# Fitting a minibinder to a DUF4145 domain-containing protein

A phenylalanine juts from a helix of our target, a bacterial DUF4145 domain-containing protein, and meets a leucine, an arginine and a tyrosine from the binder. Around it stretches a largely hydrophobic surface of helices and strands, with polar residues along its edges.

The target sequence: MDLSPEFKSGRFQCPHCKIASQQTWFDVDSSSEAANKILSHVFYDYRTKIKDYQQNAISAFISELELANERHMPEFVPDGFSVATCSTCSEISLWVNEKIVFPKQTAVAPPNEDMEQDIRDLYTEASTIVIDSPKGATALLRLALQLLLKQLGKSGKNINNDIKELVSEGLSPKIQKALDLLRVVGNNAVHPGQIDLEDGRDIALKLFHVLNFIADEMISKPKELDLLYADVVPEETQKHINERDGK

The starting design, a 67-residue minibinder that meets it with two helices and a loop: NSSSEIKRRLIKYLIPFVREQMDEILEDDDDDDEESFITILRKIYLEVIRILFIVFIFFFFRVRRRR

Predicted complex (target, then binder):
Amino acid sequence: MDLSPEFKSGRFQCPHCKIASQQTWFDVDSSSEAANKILSHVFYDYRTKIKDYQQNAISAFISELELANERHMPEFVPDGFSVATCSTCSEISLWVNEKIVFPKQTAVAPPNEDMEQDIRDLYTEASTIVIDSPKGATALLRLALQLLLKQLGKSGKNINNDIKELVSEGLSPKIQKALDLLRVVGNNAVHPGQIDLEDGRDIALKLFHVLNFIADEMISKPKELDLLYADVVPEETQKHINERDGK
Amino acid sequence: NSSSEIKRRLIKYLIPFVREQMDEILEDDDDDDEESFITILRKIYLEVIRILFIVFIFFFFRVRRRR
Repeated sequence: MDLSPEFKSGRFQCPHCKIASQQTWFDVDSSSEAANKILSHVFYDYRTKIKDYQQNAISAFISELELANERHMPEFVPDGFSVATCSTCSEISLWVNEKIVFPKQTAVAPPNEDMEQDIRDLYTEASTIVIDSPKGATALLRLALQLLLKQLGKSGKNINNDIKELVSEGLSPKIQKALDLLRVVGNNAVHPGQIDLEDGRDIALKLFHVLNFIADEMISKPKELDLLYADVVPEETQKHINERDGK
Repeated sequence: NSSSEIKRRLIKYLIPFVREQMDEILEDDDDDDEESFITILRKIYLEVIRILFIVFIFFFFRVRRRR
């Protein structure tokens, strides 16, 4: 949390590579400093080629650079524009009025890595639009749920029927509640005409967590257990267990 | 790294640019006092700042499109 992207911080979690990395800033102050150094370097080369009043002008100009920058800078350089460069991946983030405008920041966790790519793509697309279009994000997350149910071996065509099948197979009550939450909230008819934008946004943001929870419980944790079982249980013992259970 | 190389290339371009501006000013007899010369110096300074912003942003935008 301390490493969330922060304006003018020298280190934060990079919005591209997700690694907490050093950040190098370029903005009006950096440009002014660079310009001062370039001009001072060149003007020194001309010290024997200029007249006395020109030397006085250069000295006065250099002495007043900070004040002149404050007065004239808005005429020539956009105010509030800054760039941060990540030391790890070399990608940039663009900041306007102290806020990231590129890449788009999302308030949501990344999608579960064990979701298939098409599910993760819908999740990511939903995350980029959720602030501006909570209903649009919710619709994409409902599509992601349908595909997740297909990944779990169900039809993906009727969420309610797919949940019924999972329940008949012994679905835990906690996961059933999460699935029903996503199904019901994805229906516009639940709150017709009474949901303002801010309430819809809060609900949509929570659905990302619910989708990740379902994927973690139904895909990631069983996969981890299966890998541990295969790694630490001897093959002969696995055969005995399979025979006991009719496998 | 990419930031260091961009800065180096900008300096390689901007130094000759400023020299060319200085040479033009010294050949031209338009300035006749300290105040008019300061005005010219300010224009050069602000143009260097604009070039730093434009070239830096354009270079990163071009690199991103070539993945």

Every structure and binding outcome here comes from computer models of the interface, and nothing is measured. Each mutant carries one or more swaps in the binder and is compared with the baseline, the best design so far.

## Along the binder's helices

What does I49A do to affinity for the target? Prediction: it leaves it about the same, so the baseline stays.

On helix 2, binder I49 touches target S31, S32, A35, M73 and V77. Alanine keeps only S31 and M73 of these, but binder Y45 and L46 also pick up target M73, which may compensate.

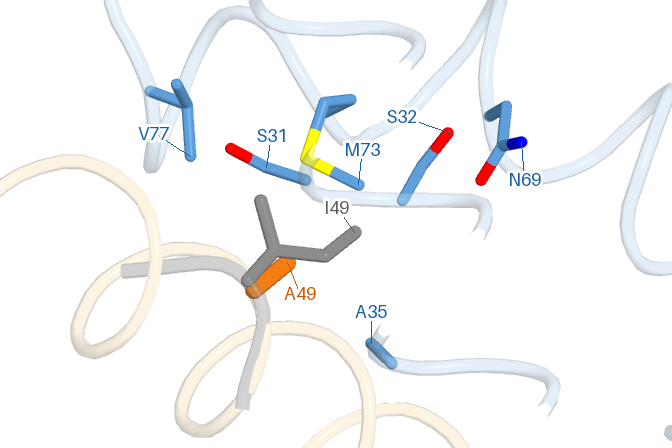
I49A near target S31, A35 and M73, with the old side chain gray, the new one orange and target residues blue. Dashes in these pictures mark polar contacts in a single prediction; the text follows the consensus of the predictions, so the two can differ.

True or false: R19I, L41W and R50Y together change binding very little. Prediction: false; binding deteriorates sharply.

The mutant cannot be placed reliably on the target. Binder L41 normally nestles among target F43, A57, I58 and F61, where tryptophan may be too bulky. The other swaps remove the arginines that pair with target D45 and rest on target F76, so the blame may be shared.

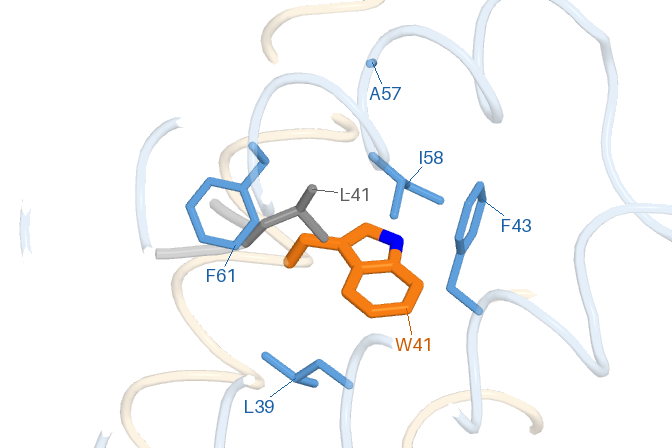
L41W among target F43, A57, I58 and F61.

Do L14F, E34K, F56L and F60Y make the binder less effective? Prediction: yes, far less effective.

In the baseline, binder L14 meets target I38, binder E34 meets target N56 and A57, and the two phenylalanines cover target F26, V83 and I92. No trustworthy structure emerges for the mutant, so its contacts cannot identify a culprit.

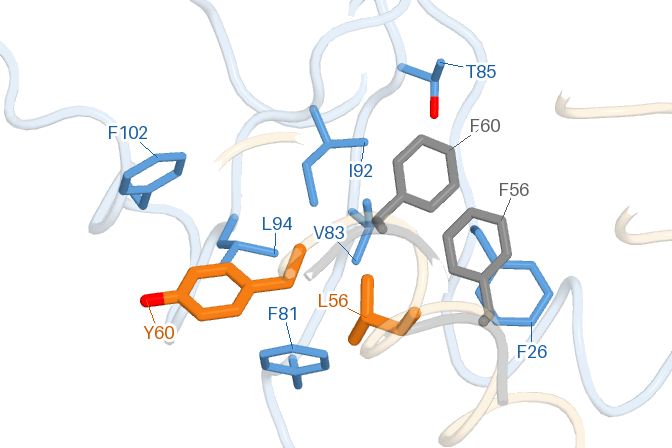
F56L and F60Y, overlaid on the earlier pose, near target F26, V83 and I92.

I49V, F56H and R64I: good idea or bad idea for binding? Prediction: good idea, affinity rises. All three join the baseline.

Valine keeps target S31, S32 and M73 while releasing A35 and V77, and histidine keeps target F26 but loses V83. Binder position 64 trades a salt bridge with target E91 for packing against target I92. Burying nonpolar surface may be worth more than that charge pair, though no swap is tested alone.

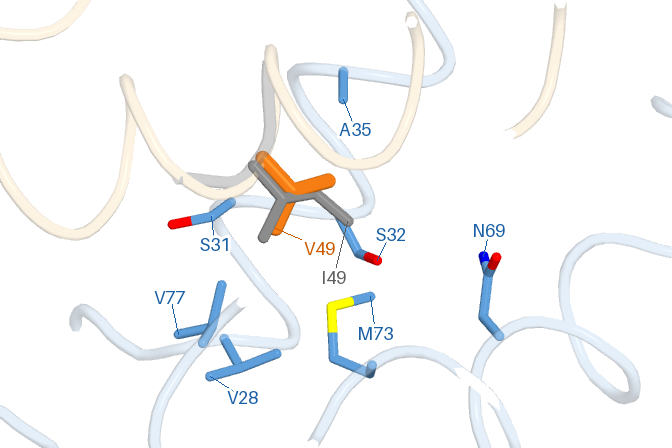
I49V beside target S31, S32 and M73.

## The middle of helix 2

Is R50I a favorable change for binding? Prediction: no, unfavorable.

Binder R50 lies against target F76, whereas isoleucine only grazes target V77. Binder R42 and Y45 also lose packing with target H72 and N69, despite new contacts elsewhere. Arginine's long, flexible chain probably reaches a ring that a short, branched one cannot.

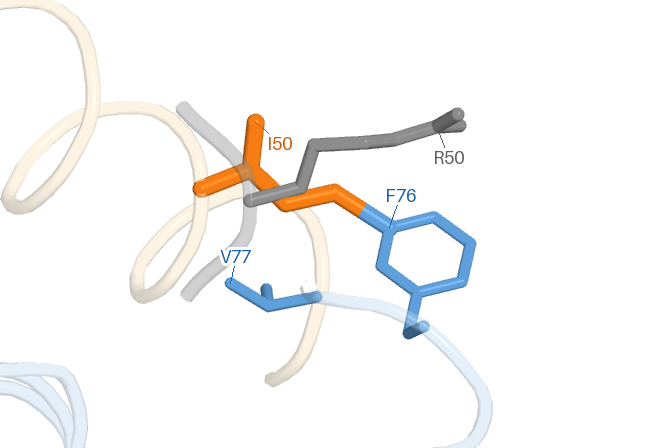
R50I beside target F76 and V77.

Is the L52I mutant a stronger or weaker binder than the baseline? Prediction: stronger, and the swap is kept.

Both side chains touch target S31, A34 and A35, so the contacts alone do not explain the gain. Isoleucine branches closer to the backbone and may fit these small residues more snugly.

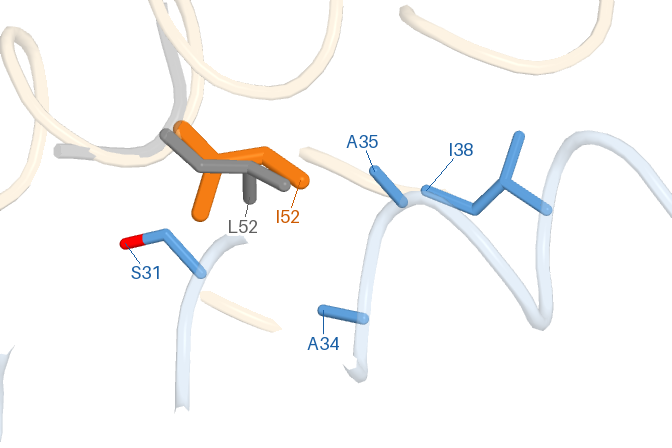
L52I against target S31, A34 and A35.

What do I38K, L46F and F53Y do to affinity? Prediction: very little, and the baseline stands.

Lysine adds a salt bridge to target E64, phenylalanine reaches target N69, and tyrosine keeps the old ring's packing while hydrogen bonding to the backbone of target F81. The new polar bonds may only repay the cost of shedding water.

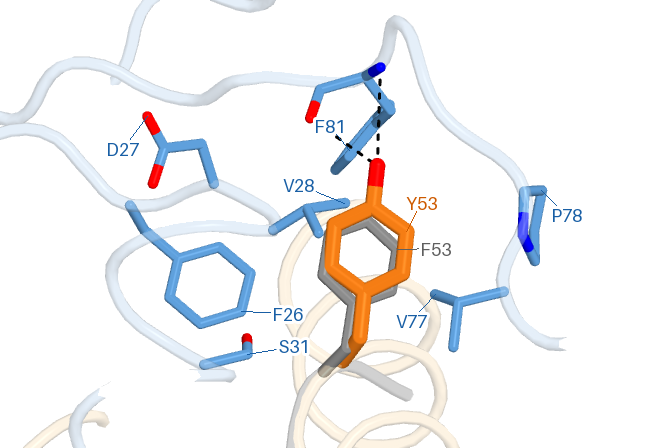
F53Y among target F26, V28, V77, P78 and F81.

True or false: R42E, Y45F and V49K leave binding much as it is. Prediction: false; it becomes far weaker.

The binder shifts on the target. Glutamate gives up the arginine's hold on target F61 and H72, and phenylalanine lacks the hydroxyl that bonds to target N69. Lysine leaves the valine's site by target A35 and M73 for F76, perhaps because a charge is costly to bury there.

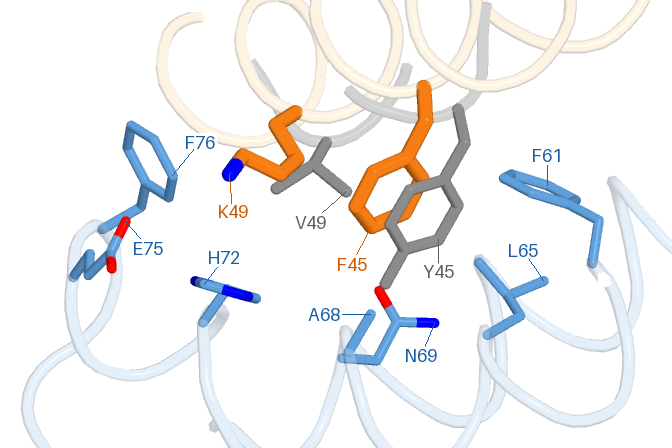
Y45F and V49K near target F61, L65, N69 and F76, with the old binder overlaid on the new pose.

## From the binder's loop to the target's strands

Do D31E, E34P and F53S make the binder less effective? Prediction: yes, by a wide margin.

No dependable binding arrangement is found. In the baseline, binder D31 hydrogen bonds from the loop to target Y53 and Q54, while binder F53 fills a pocket lined by target F26, V28, V77, P78 and F81. Serine would leave that pocket mostly empty, and proline could disturb helix 2 beside target N56 and A57.

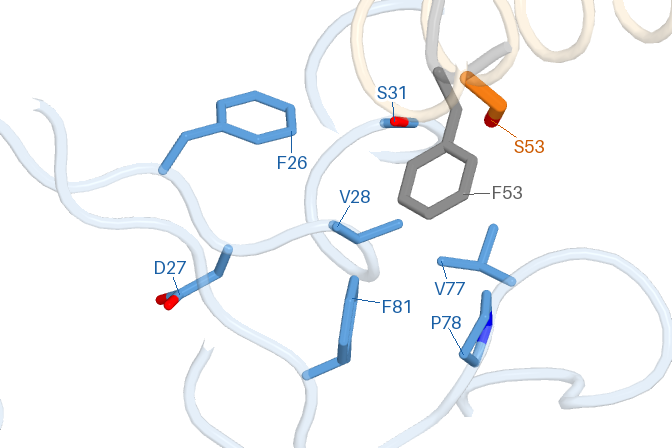
F53S with target F26, V28, V77, P78 and F81.

M22L, H56Y and F60I: good idea or bad idea? Prediction: bad idea; binding drops steeply.

Leucine still touches target F43 and Y46, and tyrosine still touches target F26. The clearest loss is at binder position 60, where phenylalanine spans target F26, V83 and I92 but isoleucine reaches only V83. These strands may need a broad ring, although the other swaps could contribute.

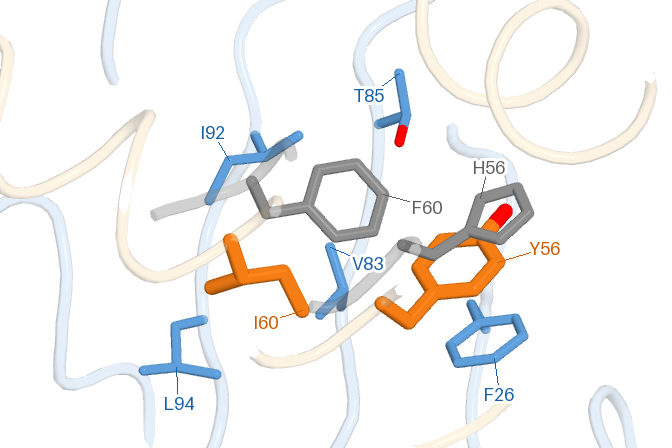
F60I and H56Y facing target F26, V83 and I92.

Are D32W, I38H and I52A a favorable combination? Prediction: no, strongly unfavorable.

Tryptophan gains packing and a backbone hydrogen bond with target Y53. However, histidine contacts target F61 in place of A57, alanine no longer reaches target A34 and A35, and binder E34 lets go of target N56 and A57. Thinner packing along helix 2 plausibly outweighs the gain in the loop.

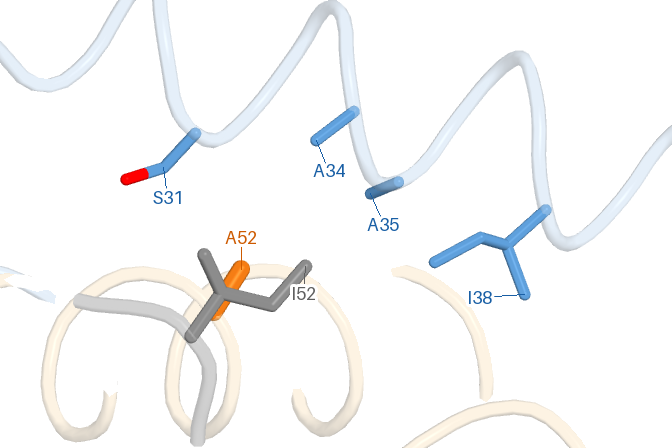
I52A opposite target S31, A34 and A35.

## Across the target's helices

Is the R42F mutant stronger or weaker than the baseline? Prediction: neither, about on par, so it is not adopted.

The ring keeps the arginine's contacts with target F61 and H72 and adds A68, while binder L46 loses target H72. A positive charge seems dispensable here if the side chain still packs.

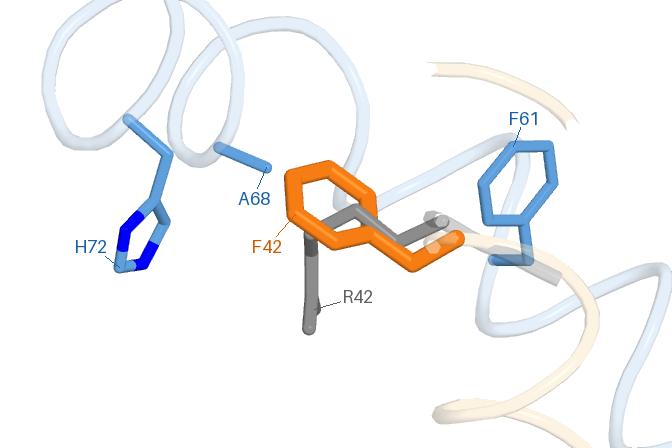
R42F beside target F61, A68 and H72.

What do Y45F, F53D and F60W do to affinity? Prediction: they reduce it greatly.

The mutant's placement is uncertain, so the baseline is our only guide. Y45F removes the hydrogen bond to target N69, F53D would put a charge in the mostly hydrophobic pocket by target F81, and F60W may crowd target V83 and I92.

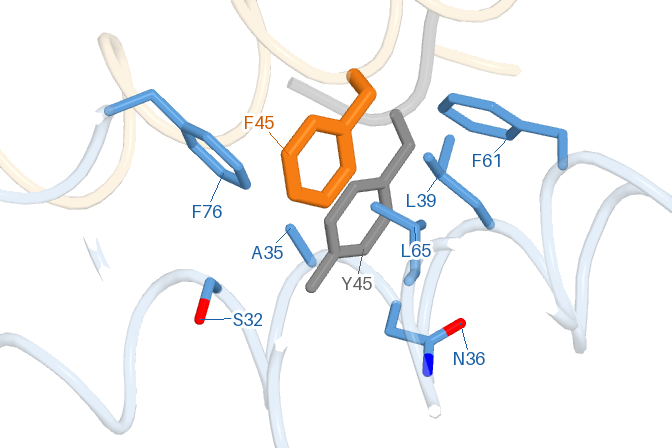
Y45F among target A35, L39, F61 and L65.

True or false: R19Y, R42F and L46F make little difference to binding. Prediction: false; binding improves, and this becomes the baseline.

On helix 1, tyrosine replaces the salt bridge to target D45 with a hydrogen bond and lies against target V42, D45 and Y46. Binder F42 covers target F61, E64, L65 and A68, while binder F46 adds target A68 and N69 to the leucine's contacts. Since R42F alone is predicted to be neutral, the gain probably involves the other swaps or cooperation between neighboring rings.

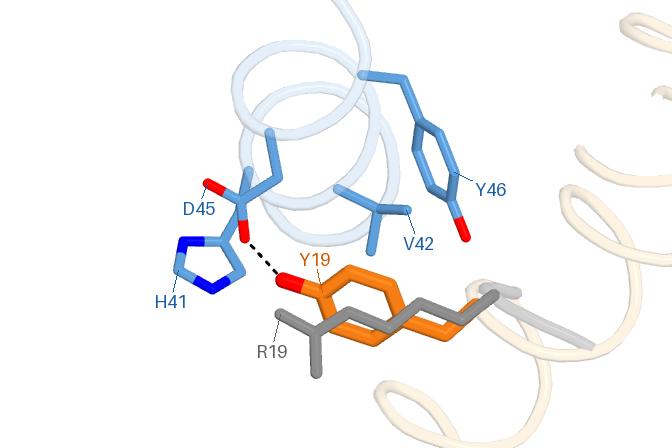
R19Y alongside target V42, D45 and Y46.

Do L14T, Y19F and D23N make the binder less effective? Prediction: yes, less effective.

Threonine hardly reaches target I38, which leucine covers, and phenylalanine loses both packing and hydrogen bonding with target D45. Asparagine preserves the bond to target Y46, making the first two swaps the likelier causes.

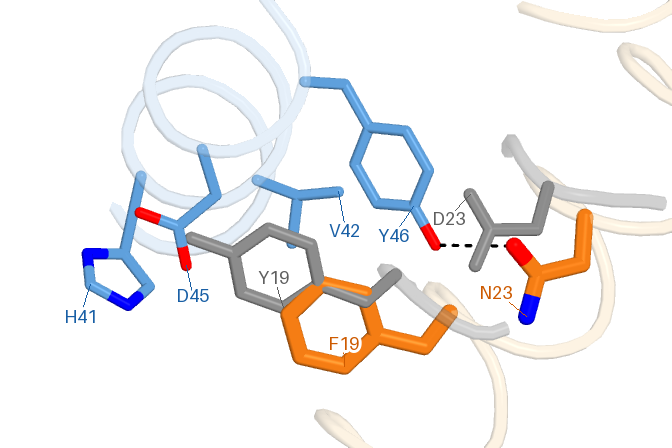
Y19F and D23N near target V42, D45 and Y46.

S3L, S4A, I38K and I44L: good idea or bad idea? Prediction: good idea, affinity rises. All four carry forward.

Lysine keeps target A57 and A60 and adds a salt bridge to target E64. Binder L3 just brushes target T85, while binder A4 and L44 make no lasting contact but may stabilize their helices. I38K also appears in an earlier neutral mutant, so the bridge alone may not explain the gain.

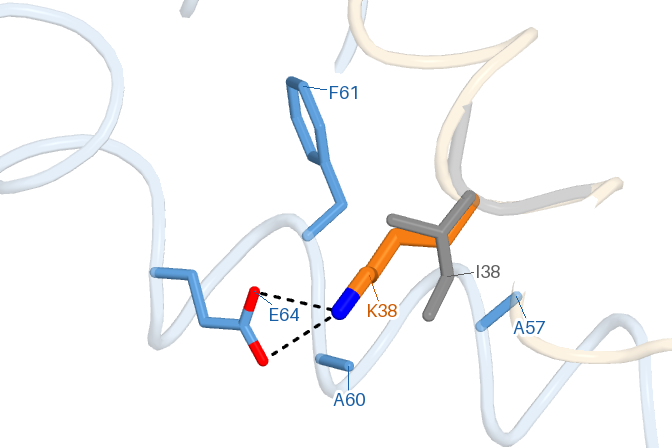
I38K beside target A57, A60 and E64.

Is the mutant with Y45K, V48E and F53K stronger or weaker than the baseline? Prediction: much weaker.

No convincing complex emerges. In the baseline, binder Y45 and V48 both cover target A35 and L39, and binder F53 occupies the pocket by target F81. Burying charges against these nonpolar surfaces is probably too costly.

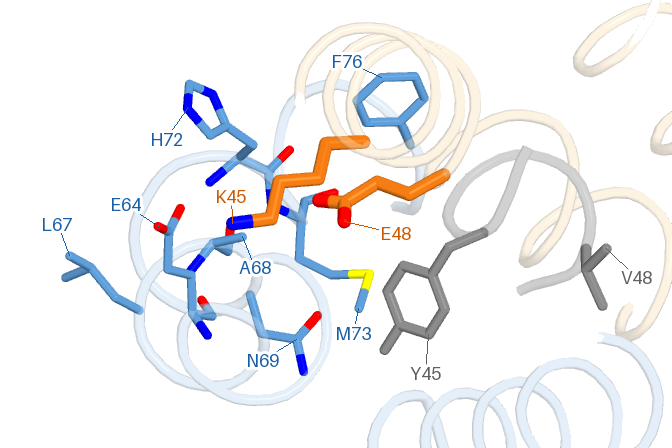
Y45K and V48E, overlaid on the earlier pose, with target A68, N69, H72 and M73.

## What this target wants

The best design overall is the S3L, S4A, I38K and I44L mutant, which inherits R19Y, R42F, L46F, I49V, L52I, F56H and R64I. It is predicted to bind far better than the starting design, with a confidently modelled interface.

Its sequence: NSLAEIKRRLIKYLIPFVYEQMDEILEDDDDDDEESFKTILFKLYFEVVRIIFIVHIFFFFRVIRRR

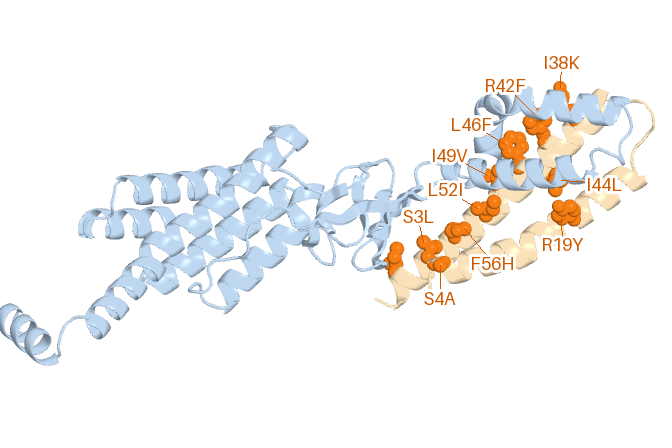
The final complex, with the target pale blue, the binder pale orange and side chains that differ from the start as orange spheres.

The predictions favor a long hydrophobic face on binder helix 2: leucine at 41, tyrosine at 45 bonding to target N69, isoleucine at 52, and phenylalanines at 53 and 60 for the target's pocket and strands. Only L52I shows a predicted gain on its own; the other preferences are inferred from grouped swaps.

Around that core, the favored binder has rings at 42 and 46, a lysine at 38 facing target E64, and isoleucine at 64. On helix 1, it keeps leucine at 14 and offers target D45 a tyrosine from position 19. Binder position 49 tolerates small nonpolar side chains, while 50 does better with arginine than isoleucine.

The predictions argue against combinations that put charges at binder positions 45, 48, 49 or 53, shrink 52, 53 or 60, or strip the hydroxyl from 19 or 45.